# Fitting a helical minibinder to a VapC family toxin

How can a small protein cover a hydrophobic patch while also suiting the polar and charged groups around it? This site poses that problem, with alanine and leucine side chains lying beside glutamine, aspartate, arginine and lysine. The target is a VapC family toxin from a type II toxin-antitoxin system of an unclassified Nitrosomonas, and the binder has 63 residues.

Target sequence: MNITADTNVLVRACVQDDAQQAQLAADMLRKARRIAVSSTTLCEFVWVLKRAYQYTDADIAKAIRLLIHSKNVVCDMPAIELGLAVFEQGGDFADGIIAFSGVSLGAAEFVSFDKRAVNTLKAQRKKARLLGQK

Starting binder: MSLDERMEKAIEEFKKFIDEGDDTEEAWKEFVRLASSLRPYLSPKIRSRFGILVLFYILKFPD

Backbone model:
Amino acid sequence: MNITADTNVLVRACVQDDAQQAQLAADMLRKARRIAVSSTTLCEFVWVLKRAYQYTDADIAKAIRLLIHSKNVVCDMPAIELGLAVFEQGGDFADGIIAFSGVSLGAAEFVSFDKRAVNTLKAQRKKARLLGQK
Amino acid sequence: MSLDERMEKAIEEFKKFIDEGDDTEEAWKEFVRLASSLRPYLSPKIRSRFGILVLFYILKFPD
Repeated sequence: MNITADTNVLVRACVQDDAQQAQLAADMLRKARRIAVSSTTLCEFVWVLKRAYQYTDADIAKAIRLLIHSKNVVCDMPAIELGLAVFEQGGDFADGIIAFSGVSLGAAEFVSFDKRAVNTLKAQRKKARLLGQK
Repeated sequence: MSLDERMEKAIEEFKKFIDEGDDTEEAWKEFVRLASSLRPYLSPKIRSRFGILVLFYILKFPD
């Protein structure tokens, strides 16, 4: 059976703070032949683990790498790799996803008011522009 | 030694099993069960490390 895992399924399986839901999530992930994990699901997963559960950035990056390197998980590897690169430089995982998605849609440049977002993308050799600075 | 410190040490010791390829499904089940019983008493930092190992176990041993 092929499924899409939403954020809460991944969170319950990982965090184990609700025994019944954790077991149901784990059973589904183990039973599925293919698990689609979208980039937007991963953005939310990162945010929830960091803000709601105080996971360290290092452990969050490990969780993402475990997911995307699993044989039965299907995801947008190039987008997630840029998200991870930004995240490991102290940026926001979602900014890497946003920038990659923009390039896939034909954008030449990422634009933002957030200096950290621009700087972490430039460090990954991506074209980025900070607004409000002339 | 605090419960956090004991769990952290147990995690590092189990990682050696993983590195050496000795981490059978039975070994994983036992480690996850014991660690889960301690989860409510652990700090968020140690809980995050435990959660990563549980995710690894689930993904390593599909049905």

At the start, the binder's third helix lies across target A13, L29, A63, L66 and L67, while its second helix and C-terminal loop reach polar groups nearby. Each mutant carries one substitution in the binder and is compared with the current lead, the best design so far. All structures and binding effects here are computed rather than measured, with a model's score for the interface deciding each outcome.

## 1. What does F61->M do in the terminal loop?

The modelled interface improves, and F61->M joins the current lead. Binder F61 makes a backbone hydrogen bond to target R30, whereas M61 only grazes target K71. Binder D63 also loses its backbone hydrogen bond, packing and salt bridge with R30. These changes do not explain the gain.

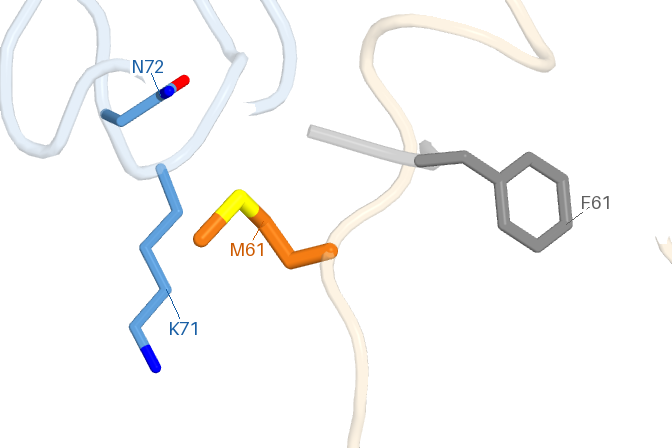
F61->M near target K71 and N72, with the old binder laid onto the new pose, the old side chain gray, the new one orange and target residues blue. These views use one predicted model apiece and draw its polar contacts as dashes; the discussion ignores those that don't recur across predictions.

## 2. How does R39->F fare in the second helix?

R39->F is far inferior by the score. Binder R39 hydrogen-bonds to the backbone of target V15 and rests against target D17, but the mutant cannot be placed reliably. Phenylalanine has neither a side-chain donor nor a positive charge, so it probably suits this polar spot poorly.

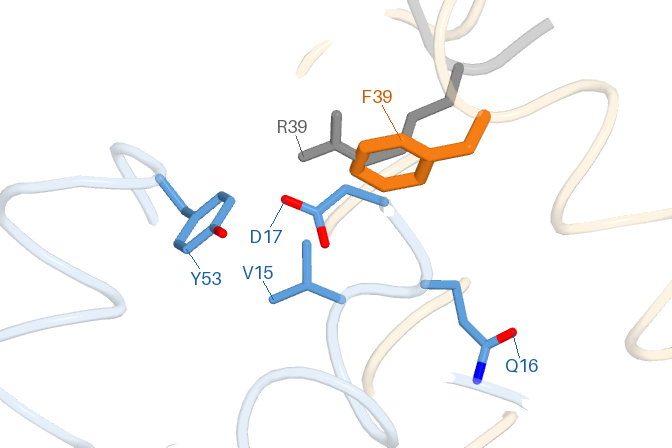
R39->F with target V15, Q16, D17 and Y53.

## 3. What follows from F50->M in the third helix?

With F50->M, the modelled interface deteriorates sharply. In the current lead, binder F50 lies against target Q16, while the mutant has no dependable pose. A flexible methionine may be unable to reproduce the support of a broad, rigid ring.

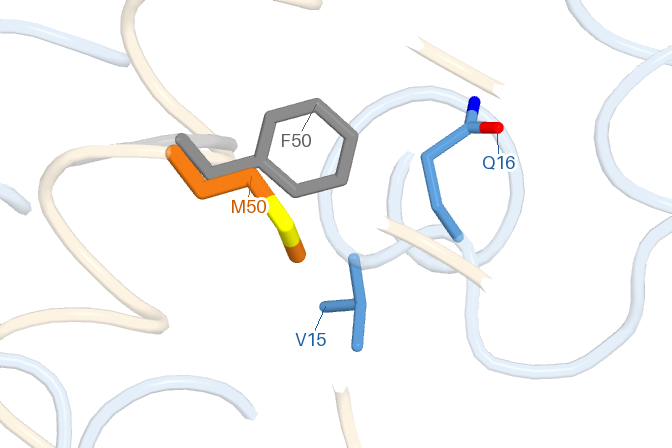
F50->M beside target V15 and Q16.

## 4. What is the effect of K45->R?

K45->R leaves the score about level and is not carried forward. Both side chains merely brush target D59 from the binder's third helix. Exchanging one positive residue for another at so marginal a contact plausibly changes little.

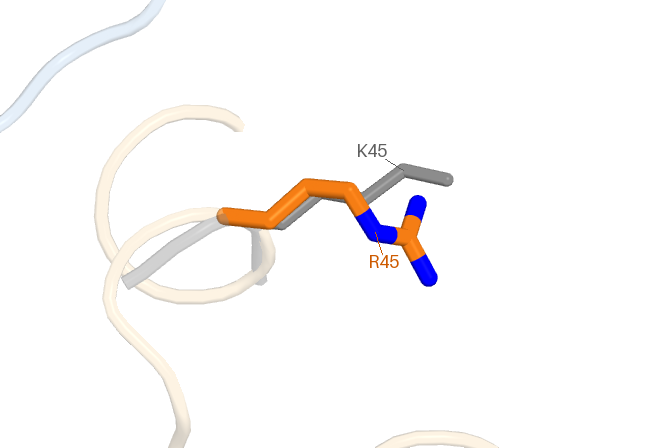
K45->R, with no target residue near enough to be drawn.

## 5. How does F50->A compare with the current lead?

This mutant is far inferior by the score. Binder F50 touches target Q16, but alanine makes no lasting target contact. Elsewhere, binder S36 gains a hydrogen bond to the Q16 backbone, and the binder's M61 backbone gains one to target R30. Binder R39 meets target Y53 but loses its bond to target V15. Together with the methionine result, this suggests that the ring helps seat the binder.

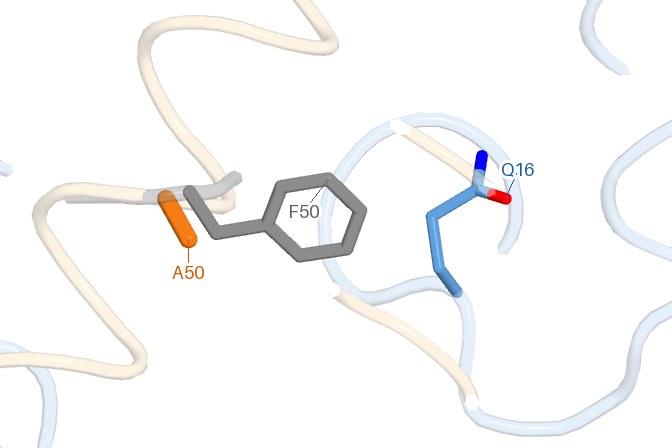
F50->A beside target Q16.

## 6. What happens with V54->M?

The modelled interface deteriorates greatly with V54->M. Valine sits against target Q16 from the binder's third helix, and methionine leaves the binder's placement uncertain. There may be too little room for the longer side chain.

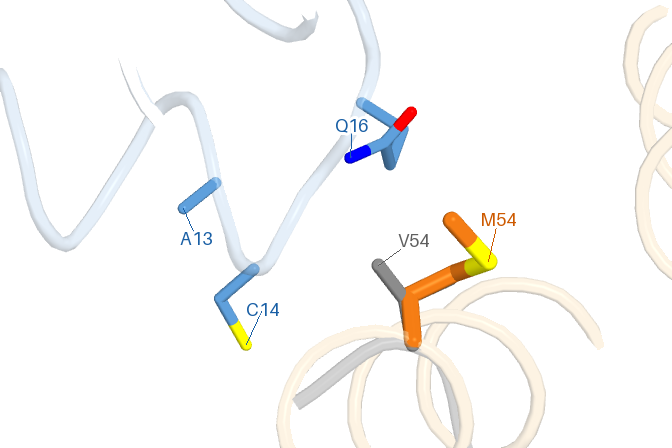
V54->M with target A13, C14 and Q16.

## 7. How does the interface respond to I52->Y?

By the score, I52->Y is far inferior. Binder I52, in the third helix, contacts target D59 and A63, and no trustworthy pose emerges with tyrosine. Its large ring probably fits badly where the binder and target helices meet.

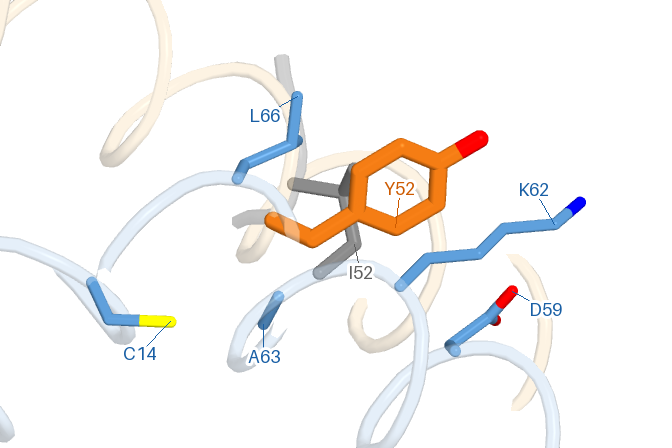
I52->Y among target C14, D59, K62, A63 and L66.

## 8. What does W28->Y do in the second helix?

W28->Y is superior by the score, so the current lead becomes W28->Y/F61->M. Neither aromatic residue touches the target consistently, and the contacts therefore leave the gain unexplained. An effect on the binder's own packing is possible, but remains a guess.

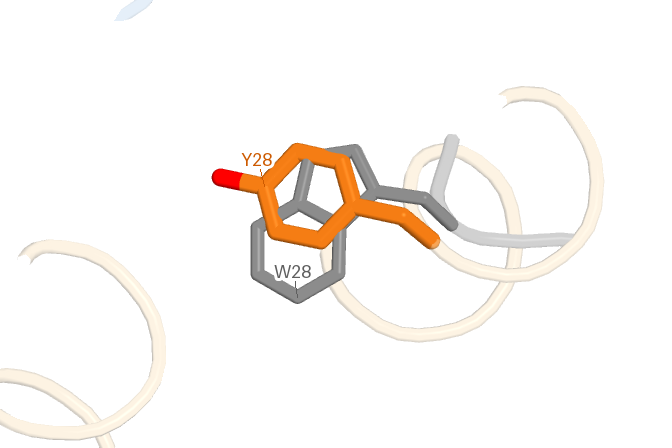
W28->Y, with no target residue within drawing range.

## 9. How does V54->I fare?

The modelled interface deteriorates severely. Binder V54 contacts target Q16, whereas the isoleucine mutant finds no reliable placement. Isoleucine keeps valine's branching and adds just one carbon, so this result and the methionine one suggest a tight limit on size.

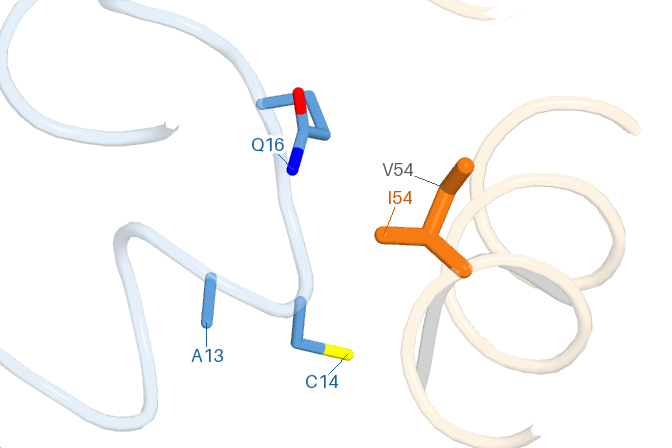
V54->I near target A13, C14 and Q16.

## 10. What comes of L55->W in the third helix?

L55->W is inferior by the score. In the current lead, binder L55 rests on target A63 and L66. Tryptophan keeps these contacts, reaches target L10, A13, C14, L29, F45 and L67, and hydrogen-bonds to the A63 backbone. The added contacts do not account for the decline, although fitting so large a ring may strain the surrounding packing.

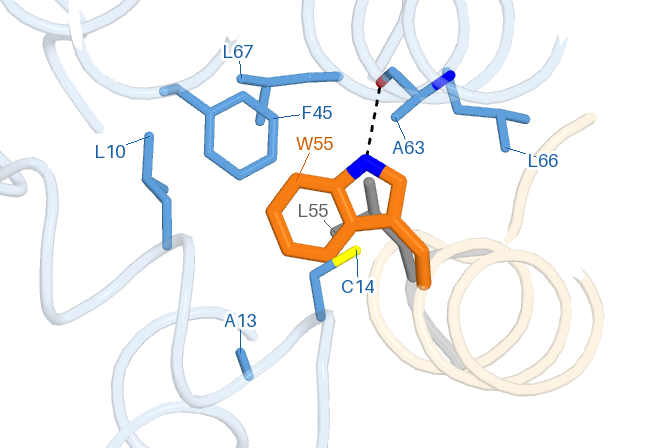
L55->W among target L10, A13, C14, F45, A63, L66 and L67.

## 11. What does G51->M change?

G51->M scores about the same, and the current lead keeps glycine. Binder G51, in the third helix, scarcely reaches target C14 and Y55. Methionine settles against both, and the pose shifts.

Binder K29 gains a salt bridge to target D27 and binder S36 bonds to the target's Q16 backbone, but binder E25 now approaches the like charge of D27. Binder P44, I52 and F56 lose their packing with target Q54, D59 and L66, respectively. Gains and losses appear to cancel.

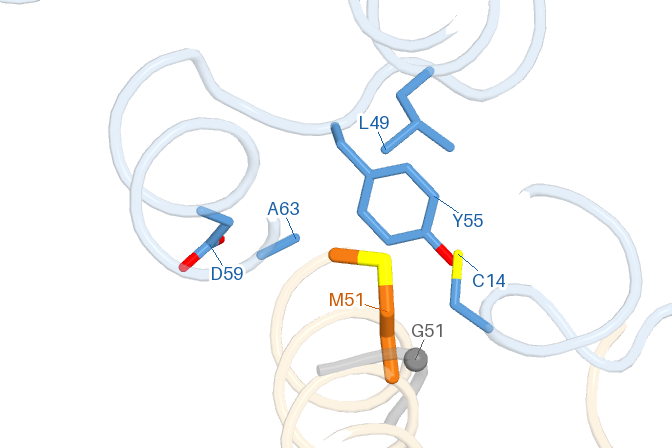
G51->M with target C14, L49, Y55, D59 and A63.

## 12. What happens at the C-terminus with D63->L?

The modelled interface improves, and D63->L is carried forward. Before this substitution, binder D63 is again engaging target R30 through packing, a salt bridge and a hydrogen bond between backbones. Leucine gives up the salt bridge, keeps the backbone bond and lies against both R30 and target K31. Arginine and lysine have long hydrocarbon stems, and covering these may be worth more here than pairing charges.

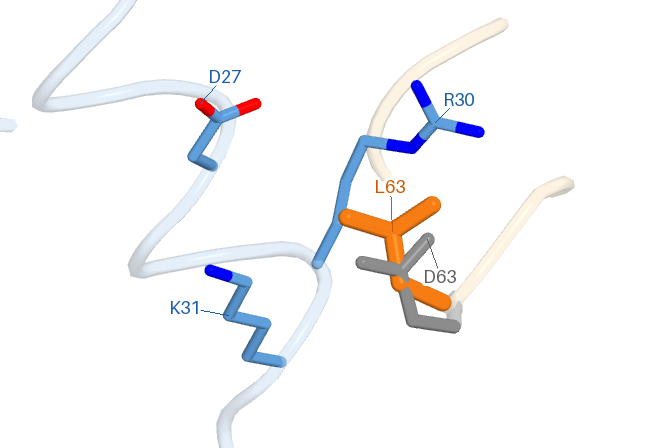
D63->L beside target D27, R30 and K31.

## 13. How does P44->H compare?

P44->H is far inferior by the score. Proline and histidine both contact target Q54, so the contacts offer no explanation. Proline restricts the backbone and may help set the beginning of the binder's third helix.

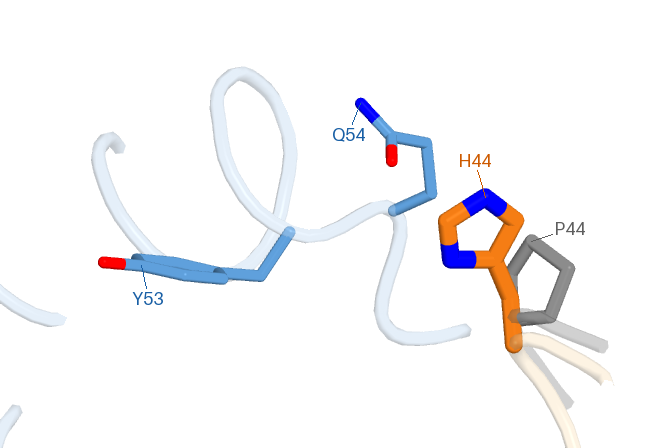
P44->H next to target Y53 and Q54.

## 14. What does V54->I do alongside D63->L?

Once more, the modelled interface deteriorates sharply. This time binder I54 has a defined position against target Q16, just as valine does, so no lost contact accounts for the result. The same outcome in two backgrounds strengthens the inference that valine's compact shape matters.

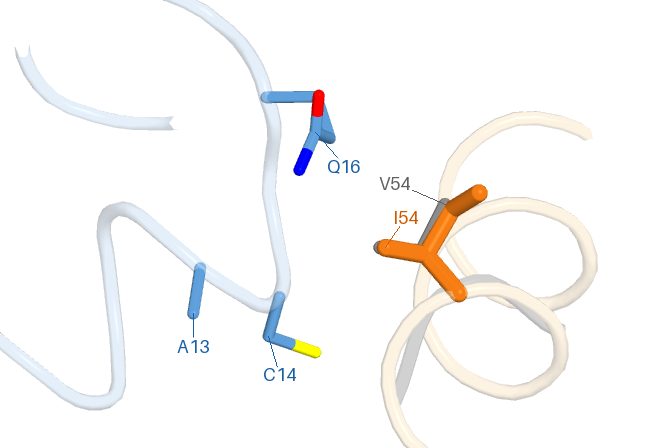
V54->I with target A13, C14 and Q16.

## 15. What is the effect of R39->A?

The score places R39->A as far inferior. Alanine cannot reproduce binder R39's hydrogen bond to the target's V15 backbone or its reach to target D17, and the pose becomes uncertain. Since both small and large nonpolar replacements fare badly, arginine's polar end is probably what counts.

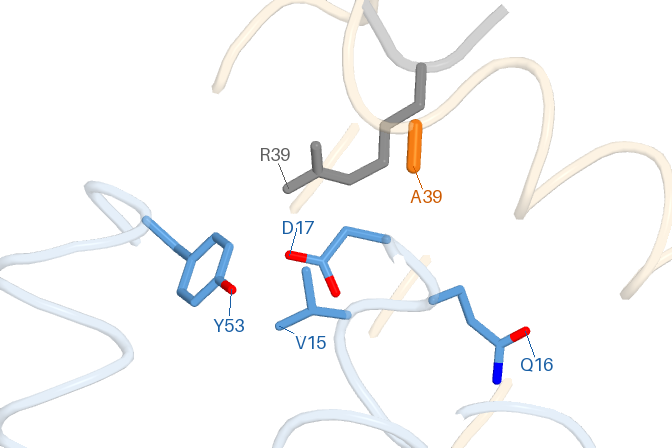
R39->A near target V15, Q16, D17 and Y53.

## 16. How does the interface respond to I58->E?

With I58->E, the modelled interface deteriorates greatly. Binder I58, in the third helix, nestles among target A13, A26, L29 and R30, while the mutant has no convincing placement. Burying a carboxylate in this mostly nonpolar patch likely costs more than the nearby arginine can repay.

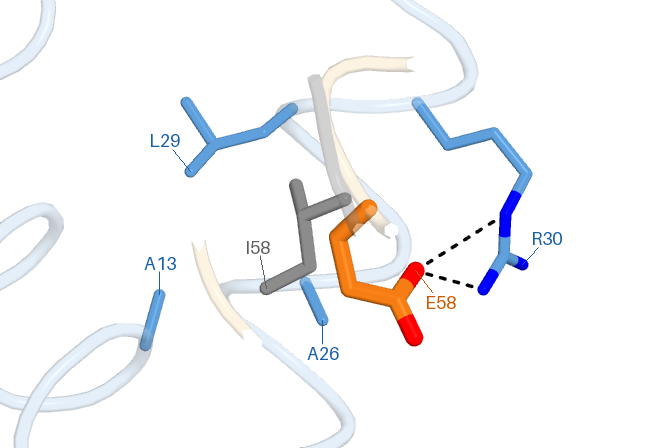
I58->E among target A13, A26, L29 and R30.

## 17. What follows from S48->D?

S48->D is far inferior by the score. From the third helix, binder S48 touches target Y55 and D59 and hydrogen-bonds to D59. The mutant yields no reliable pose, plausibly because a small hydrogen-bond donor gives way to a negative charge facing another.

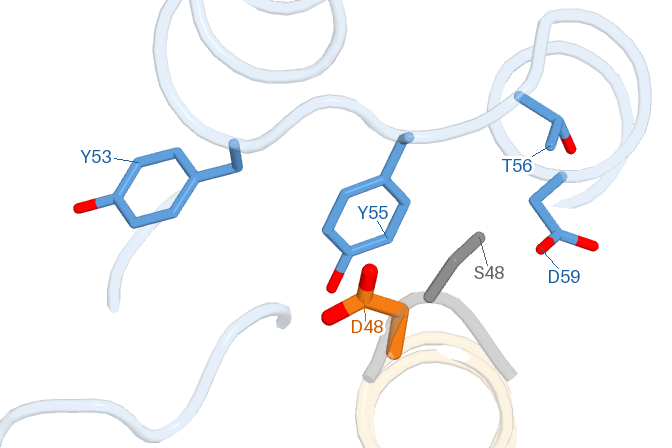
S48->D with target Y53, Y55, T56 and D59.

## What this target wants from a binder

The best design overall is W28->Y/F61->M/D63->L, reached with mutant 12. It is far superior to the start by the score, and its interface is predicted with confidence.

Final binder: MSLDERMEKAIEEFKKFIDEGDDTEEAYKEFVRLASSLRPYLSPKIRSRFGILVLFYILKMPL

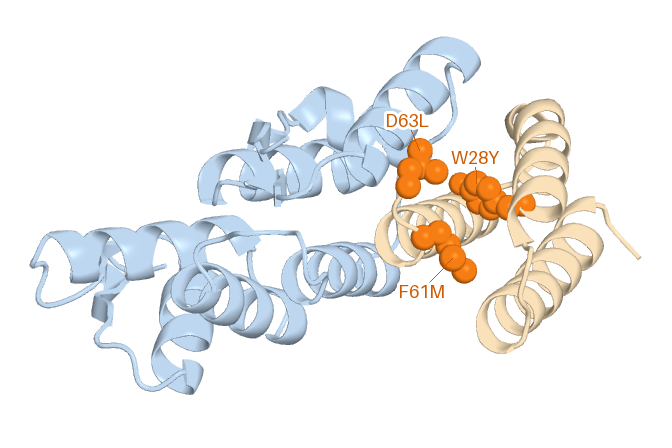
The final complex, with the target pale blue, the binder pale orange and the side chains of W28->Y/F61->M/D63->L as orange spheres.

The predictions favor a hydrophobic face on the binder's third helix, where I52, L55, F56, I58 and L59 cover target A13, A26, L29, A63, L66 and L67. Beside target Q16, they favor the ring of binder F50 and the compact V54. Proline is preferred to histidine at binder position 44.

Around that face, the favored design has matched polar partners: binder R39 for the target's V15 backbone, binder S48 for target D59, and binder E25, which is never varied, for target R30. In the final model, the backbones of binder M61 and L63 also bond to R30, and the leucine lies against R30 and target K31. Tyrosine is favored at binder position 28 and methionine at 61, for reasons the contacts do not reveal.

Binder positions 45 and 51 tolerate the substitutions tried, without benefit. The predictions argue against extra bulk at binder positions 52, 54 and 55, losing the ring at 50, nonpolar residues at 39, and negative charge at 48 or 58.